# Nanobody variants against bacterial ammonia monooxygenase

Target, bacterial ammonia monooxygenase: MSASGILRRAEGGRVLFWCPGCDGAHAVNVGPGGWSFNGDFERPTFLPSVLVRYDGSDAGKDGAPPAVCHSFVTDGEIRYLNDCTHALAGQTVPLKDFDAD

Starting nanobody, numbered sequentially along the chain: EVQLVESGGGLVQPGGSLTLSCAASGFTRDRYVVAWYRQAPGKKRELVAGITSRGITEYDDSVKGRFTISRDNAKNSVYLQMNSLRAEDTAVYYCARLFLSSLGIIADVWGQGTLVTVSS

This is the structural model for those sequences.
């Protein structure tokens, strides 16, 4: 059994998970004023949805088109809404260990 | 365990050079940013330079043209070449693993720091 986890903790009450659609990290703040979290590091649920917008300068440097990733994380799965600009839009997939390939 | 370990700090005269190293261990994913920060006594920690997994670099204006960040993914190491050093570069230098996220830039792992002193 790997000791790695689905989530990584960071400073300031922030929690990271790996988004397979973006091939990158997303974060939620689970402290006051942030996302609710069911406390389950193996099968996390966060509320409300996680919306990430990439402008051209963030997503791929100058000239890259804007990108959107909009999802719900429920019971360790990530469900992508149809407004996602990546290939997993509209799909639900399990979250993988944050540090594993 | 996920670790970053800095080395290469020391005492150098103004105009001199040093190379800092940041060795990473305990993880296999390479899709993250490594950045160097520095903190002088009595000052806030500040970003110096960063490098993505694909080699895209960013520098603070105060070090552009003098410092070069580089990355060797086969050795899981990141380097900071510091040239034309000035007294104001004196600080403890830290490397960090960063992720770009919806909440901005997030550091989840920090090294212990390596001291650079620029003094005649």
């Amino acid at each position: 059994m790997s000791a790695s986890g689905i989530l990584r903790r960071a400073e300031g009450g922030r929690v990271l998970f790996w988004c397979p659609g973006c091939d990158g990290a997303h974060a939620v703040n689970v402290g006051p004023g942030g996302w609710s979290f069911n406390g389950d590091f193996e099968r996390p649920t966060f509320l409300p949805s996680v919306l990430v917008r990439y402008d051209g300068s963030d997503a791929g440097k100058d000239g890259a088109p804007p990108a959107v990733c909009h999802s719900f994380v429920t019971d360790g799965e990530i469900r992508y809404l149809n407004d996602c600009t990546h290939a997993l839009a509209g799909q639900t997939v399990p979250l993988k260990d944050f540090d594993a390939d | 365990e996920v670790q970053l370990v800095e080395s290469g700090g020391g005492l150098v005269q103004p105009g001199g050079s040093l190379t800092l190293s940041c060795a990473a261990s305990g993880f296999t994913r390479d899709r993250y940013v490594v950045a160097w920060y520095r903190q002088a006594p009595g000052k806030k920690r500040e970003l110096v330079a960063g490098i993505t997994s694909r080699g895209i670099t960013e520098y603070d204006d105060s070090v552009k043209g003098r410092f070069t960040i580089s990355r060797d993914n086969a050795k899981n190491s990141v380097y900071l070449q510091m040239n034309s050093l000035r007294a104001e570069d004196t600080a403890v230098y830290y490397c960090a693993r960063l992720f770009l996220s919806s909440l901005g830039i997030i550091a989840d792992v920090w090294g212990q720091g390596t001291l650079v002193t620029v003094s005649s």

All structures and changes in binding described here are computed predictions, not measurements.

## T28K and T52Y

T28K with T52Y leaves the binder's predicted hold on the target tighter than that of the starting design. In CDR1, K28 trades threonine's hydrogen bond to the target's D99 backbone for packing against its D101, an acidic neighbourhood that may suit lysine. In CDR2, T52 has no steady partner, whereas the larger Y52 reaches target K61. Binder S53, R54 and L100 also gain contact with target D62.

Neither substitution can be credited alone. Both carry forward into the reference, the best design so far, on which each new variant is built.

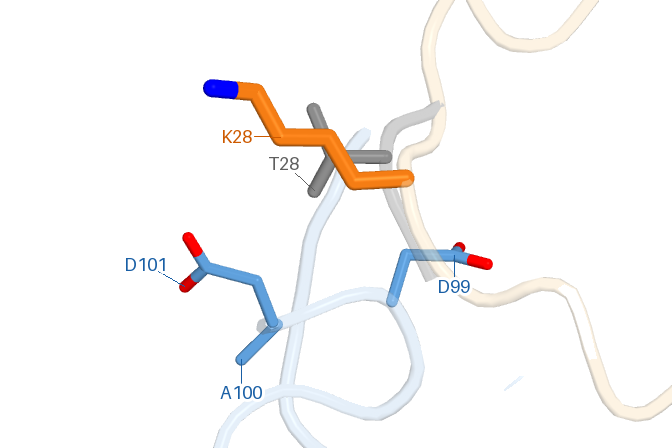
T28K near target D99, A100 and D101, with the old side chain gray, the new one orange and target residues blue. Here and below, any dashes link polar atoms that lie close in one sampled model; some don't hold up in repeat predictions, and the text doesn't count them.

## Y52K and R97K

Should Y52K and R97K be made, recognition of the target is expected to deteriorate sharply. In the reference, Y52 rests against target K61, while R97 in CDR3 forms a salt bridge with target D99, close to target R8. The variant cannot be placed reliably. Lysine at 52 may repel K61, and lysine at 97 may reach D99 less well than arginine.

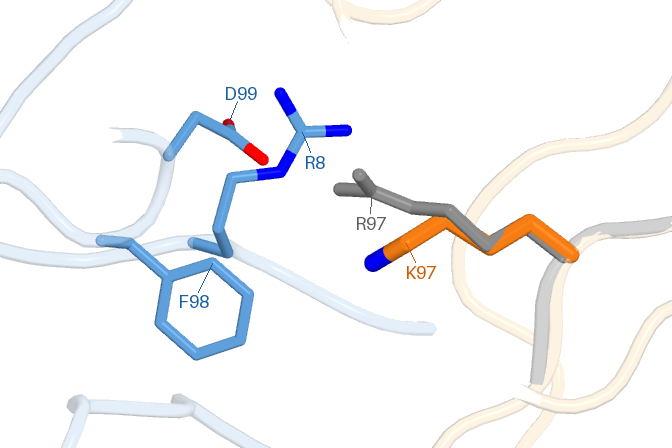
R97K, overlaid on the reference pose, with target R8, F98 and D99.

## R29Y

R29Y registers as a large predicted regression from the reference. This CDR1 arginine lies against target W18, D99 and A100 and hydrogen-bonds to the target backbone at D97, F98 and A100. No dependable complex emerges with tyrosine, whose rigid ring and lone hydroxyl probably cannot reproduce that network.

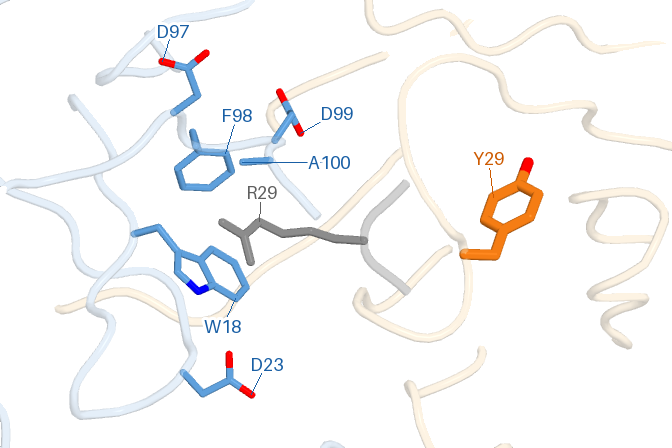
R29Y, overlaid on the reference pose, with target W18, D23 and D97 to A100.

## R29Y and R54D

In modelled binding, the variant with R29Y and R54D falls far short of the reference. It removes both the R29 side chain and the CDR2 arginine that touches target D62 and G63, and its placement is uncertain. Aspartate could repel D62, but R29Y alone already causes a large setback, so the effect of R54D is unknown.

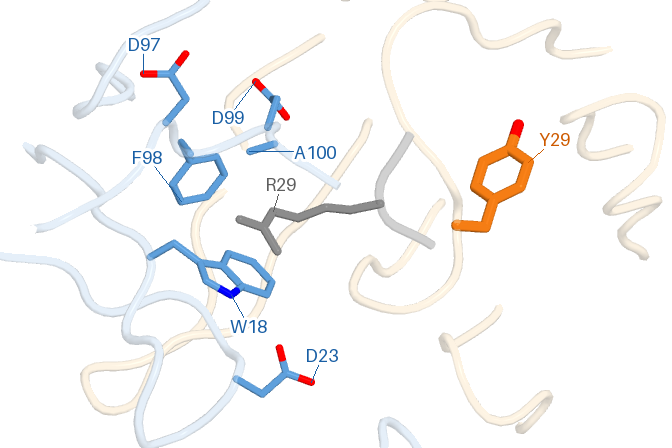
R29Y from the double variant, overlaid on the reference pose, near target W18 and D97 to A100.

## S53D

S53D leaves the computed hold on the target looser than the reference's. S53 in CDR2 hydrogen-bonds to target D62. Aspartate would replace a hydrogen-bond donor with a negative charge beside an acidic residue. That is a plausible cause, though there is no trustworthy pose to confirm it.

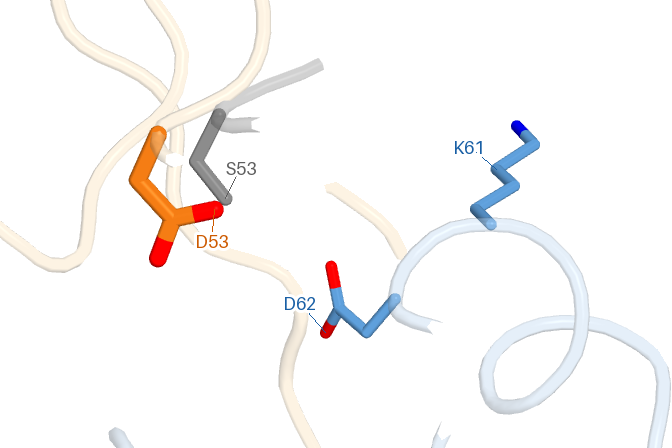
S53D beside target K61 and D62.

## F27R and I106D

With F27R and I106D, recognition is predicted to deteriorate severely. In the reference, F27 in CDR1 touches target D99, and I106 in CDR3 lies against target R14. The variant has no well-defined binding position. Aspartate might seem a natural partner for R14, but isoleucine may be using the nonpolar part of that arginine. Either substitution could be responsible.

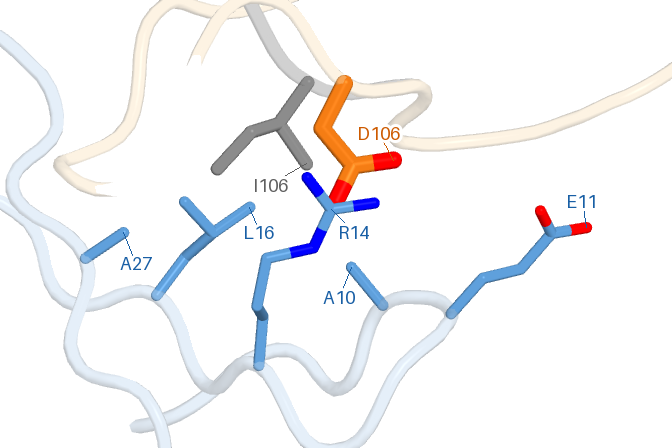
I106D, overlaid on the reference pose, near target E11, R14 and L16.

## L103Y

L103Y comes in as a predicted regression from the reference. L103 in CDR3 nestles against target R14, A27, V28 and N29. Tyrosine keeps most of these partners but exchanges N29 for target W35, while binder I106 loses contact with R14. The larger ring seems to fit at some cost to neighbouring packing.

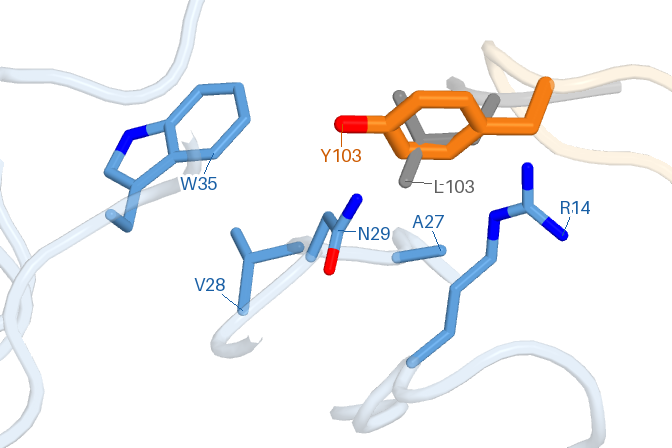
L103Y among target R14, A27, V28, N29 and W35.

## S102Y and D108Y

The variant with S102Y and D108Y greatly underperforms the reference in predicted binding. Both positions are in CDR3: S102 hydrogen-bonds to the target's A27 backbone and touches its V52, while D108 forms a salt bridge with target R8. The new complex is too uncertain to interpret, but crowding at 102 and the lost charge at 108 could each contribute.

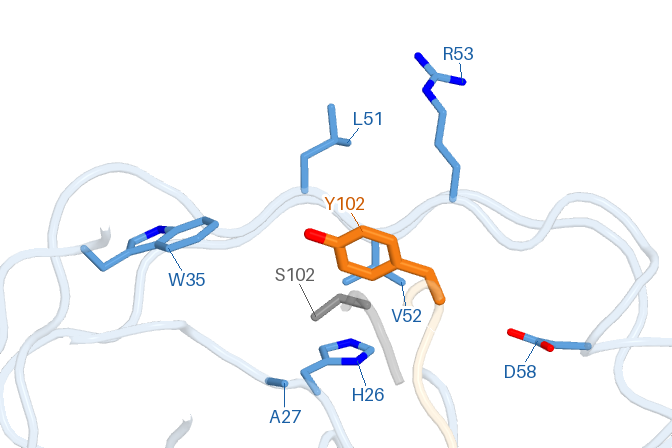
S102Y near target H26, A27, W35 and V52.

## F27N and L103Y

F27N with L103Y loosens the modelled hold relative to the reference. Asparagine removes the ring that meets target D99, and tyrosine again enlarges the side chain facing target R14 and A27. No reliable arrangement is found. Because L103Y is unfavorable alone, this variant says little about F27N.

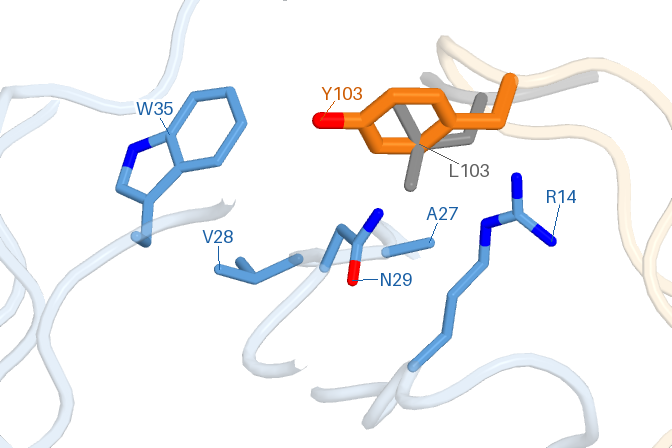
L103Y from the double variant, with target R14, A27, V28, N29 and W35.

## R29K and R31E

Should R29K and R31E be made, predicted recognition deteriorates markedly. R31 in CDR1 forms a salt bridge with target D23 and hydrogen-bonds to the target backbone at D23 and D62, so glutamate probably turns attraction into repulsion. Lysine at 29 keeps the charge but lacks arginine's broad hydrogen-bonding group. The variant has no convincing pose, and the two effects cannot be separated.

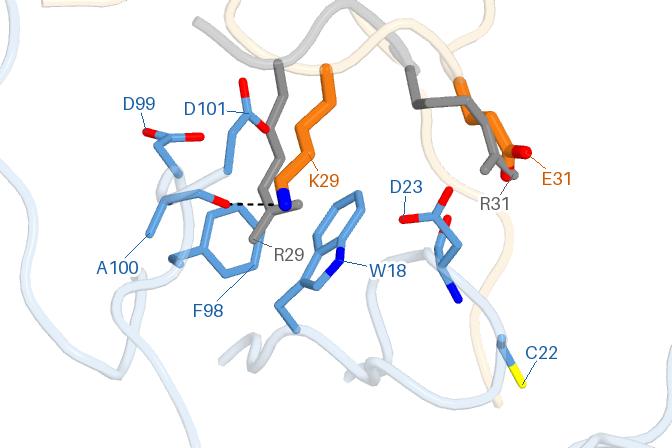
R29K and R31E near target W18, D23 and F98 to D101.

## S101T

S101T registers as a large predicted improvement on the reference. This CDR3 serine only grazes target A25, H26 and A27, whereas threonine packs against A25 and A27. Its extra methyl group probably fills space beside these small nonpolar residues. Binder F99 also gains target L16 and binder R54 gains target G60, although binder S102 loses its hydrogen bond to the A27 backbone. S101T joins the reference.

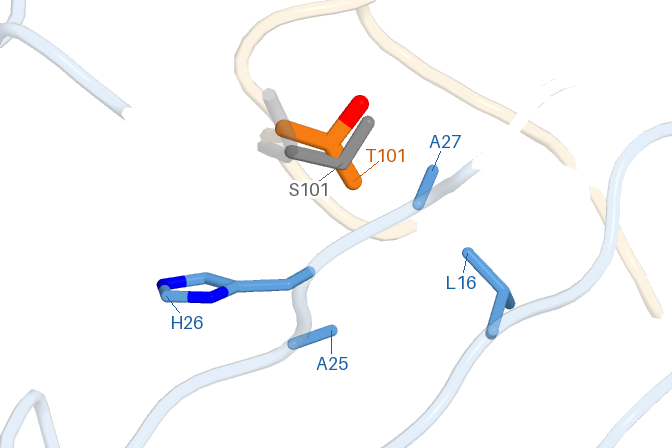
S101T with target L16, A25, H26 and A27.

## D108W

The D108W variant's computed binding trails the new reference by a wide margin. D108 pairs with target R8 and now also touches target L16. Tryptophan removes the charge and adds considerable bulk, leaving the binder without a credible placement. Together with the earlier variant containing D108Y, this suggests that a small acidic side chain suits the site.

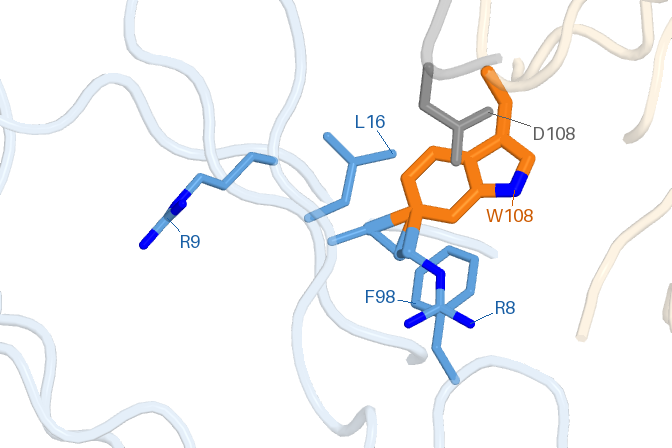
D108W near target R8, R9, L16 and F98.

## R29S and Y52T

R29S with Y52T leaves the predicted hold looser than the reference's. Neither shorter side chain keeps a steady partner: position 29 lets go of target W18 and the backbone around target F98, and position 52 of target K61.

The binder shifts. Its Y32, L103 and I106 pick up target W18, W35 and L16, respectively, while its F27, K28 and R31 lose packing. The new contacts apparently do not repay the losses.

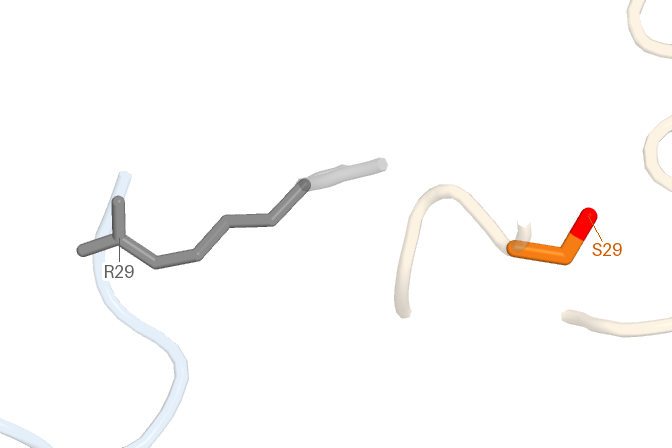
R29S, with the old binder overlaid on the new pose and no target residue near enough to draw.

## L100H

Should L100H be made, recognition is expected to deteriorate. L100 in CDR3 packs against target D58, whereas histidine only brushes target A25, D58 and D62. Binder I106 gains target L16, but CDR2 loses the hydrogen bond from S53 to target D62, along with R54's contacts to target G60 and K61. Histidine here seems to unsettle the neighbouring loop without finding a firm partner.

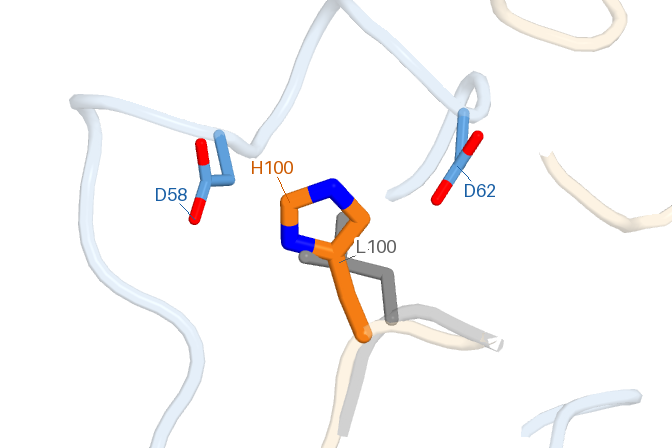
L100H beside target D58 and D62.

## L103E

L103E marks a regression from the reference in modelled binding. Leucine's packing against target R14, A27, V28 and N29 dwindles to a glancing contact with A27, and binder K28, R29 and R54 lose contacts too. Glutamate forms no salt bridge with R14, which suggests that this patch rewards leucine's shape and nonpolar surface more than an opposite charge.

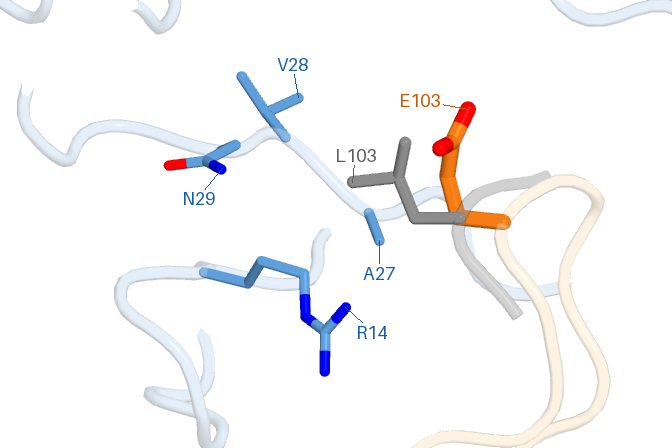
L103E with target R14, A27, V28 and N29.

## L98A and L100H

The variant with L98A and L100H outperforms the reference in predicted binding. Binder position 98, in CDR3, has no steady target contact as either leucine or alanine. Yet where L100 simply rests against target D58, H100 now hydrogen-bonds to it and packs against target K61 and D62. Binder K28 moves from target D101 to D99, while binder F27 and R54 lose target D99 and G60, respectively.

L100H alone is unfavorable on the same reference, so L98A makes the difference in this pairing, perhaps by letting the loop seat histidine better. L98A is not tested alone. Both substitutions carry forward.

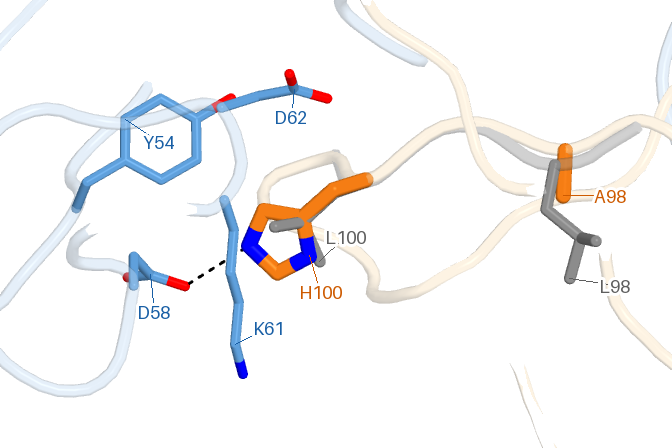
L100H and L98A with target Y54, D58, K61 and D62.

## F99L

F99L leaves the predicted hold far looser than the reference's. Binder F99, in CDR3, sits against target L16, W18, A25 and F98, and leucine keeps all but W18. Binder R29 also loses W18 and its hydrogen bond to the target's D97 backbone, and binder K28 loses target D99. New hydrogen bonds from binder R31 and Y32 do not appear to compensate. The aromatic ring may both fill the hydrophobic patch and help position CDR1.

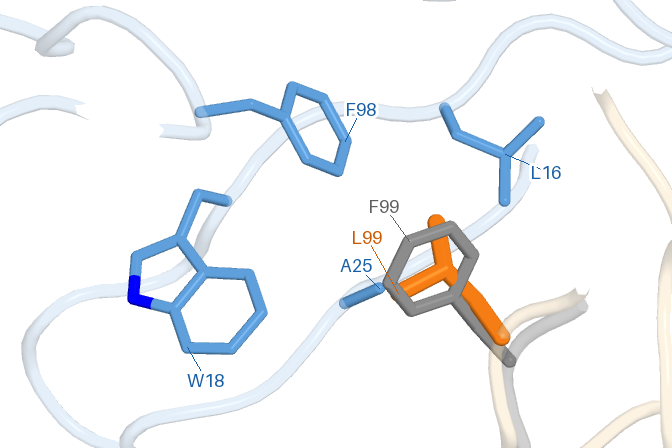
F99L among target L16, W18, A25 and F98.

## The final design

The best design carries T28K, T52Y, L98A, L100H and S101T. It is predicted to bind far better than the start, and its interface is modelled with confidence.

Final sequence: EVQLVESGGGLVQPGGSLTLSCAASGFKRDRYVVAWYRQAPGKKRELVAGIYSRGITEYDDSVKGRFTISRDNAKNSVYLQMNSLRAEDTAVYYCARAFHTSLGIIADVWGQGTLVTVSS

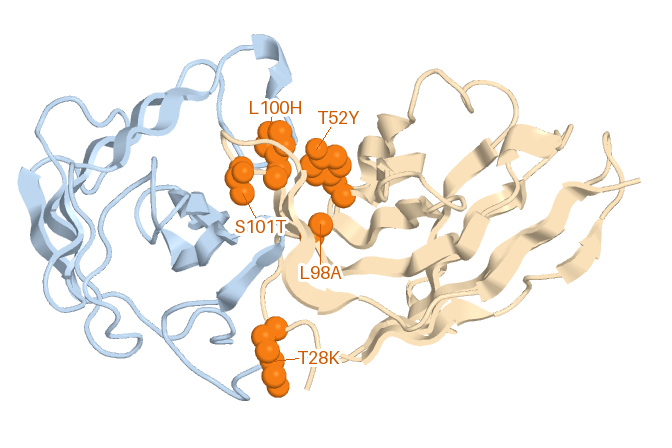
The final complex, with the target pale blue, the binder pale orange and side chains that differ from the start as orange spheres.

## What this target wants from a binder

The predictions favor closely fitted nonpolar groups from CDR3 on the target's strands. These are phenylalanine at binder position 99 against target L16 and W18, threonine at 101 against target A25 and A27, and leucine at 103 beside A27. Binder I106 extends this surface over target R14 and L16, though it is never changed alone.

Around this core, they favor arginine at binder position 29, which meets target W18 and the backbone of target D97 and F98, and aspartate at 108, which pairs with target R8. Binder K28, R31 and R97 supply positive charge near the target's acidic loops, and binder Y52 reaches target K61, but the evidence for these comes only from paired substitutions. Histidine at binder position 100, bonded to target D58, is favored with alanine at 98 but not with leucine there.

The predictions argue against replacing binder R29, reducing binder F99 to leucine, placing acidic residues at 53 or 103, or putting bulky aromatics at 103 or 108.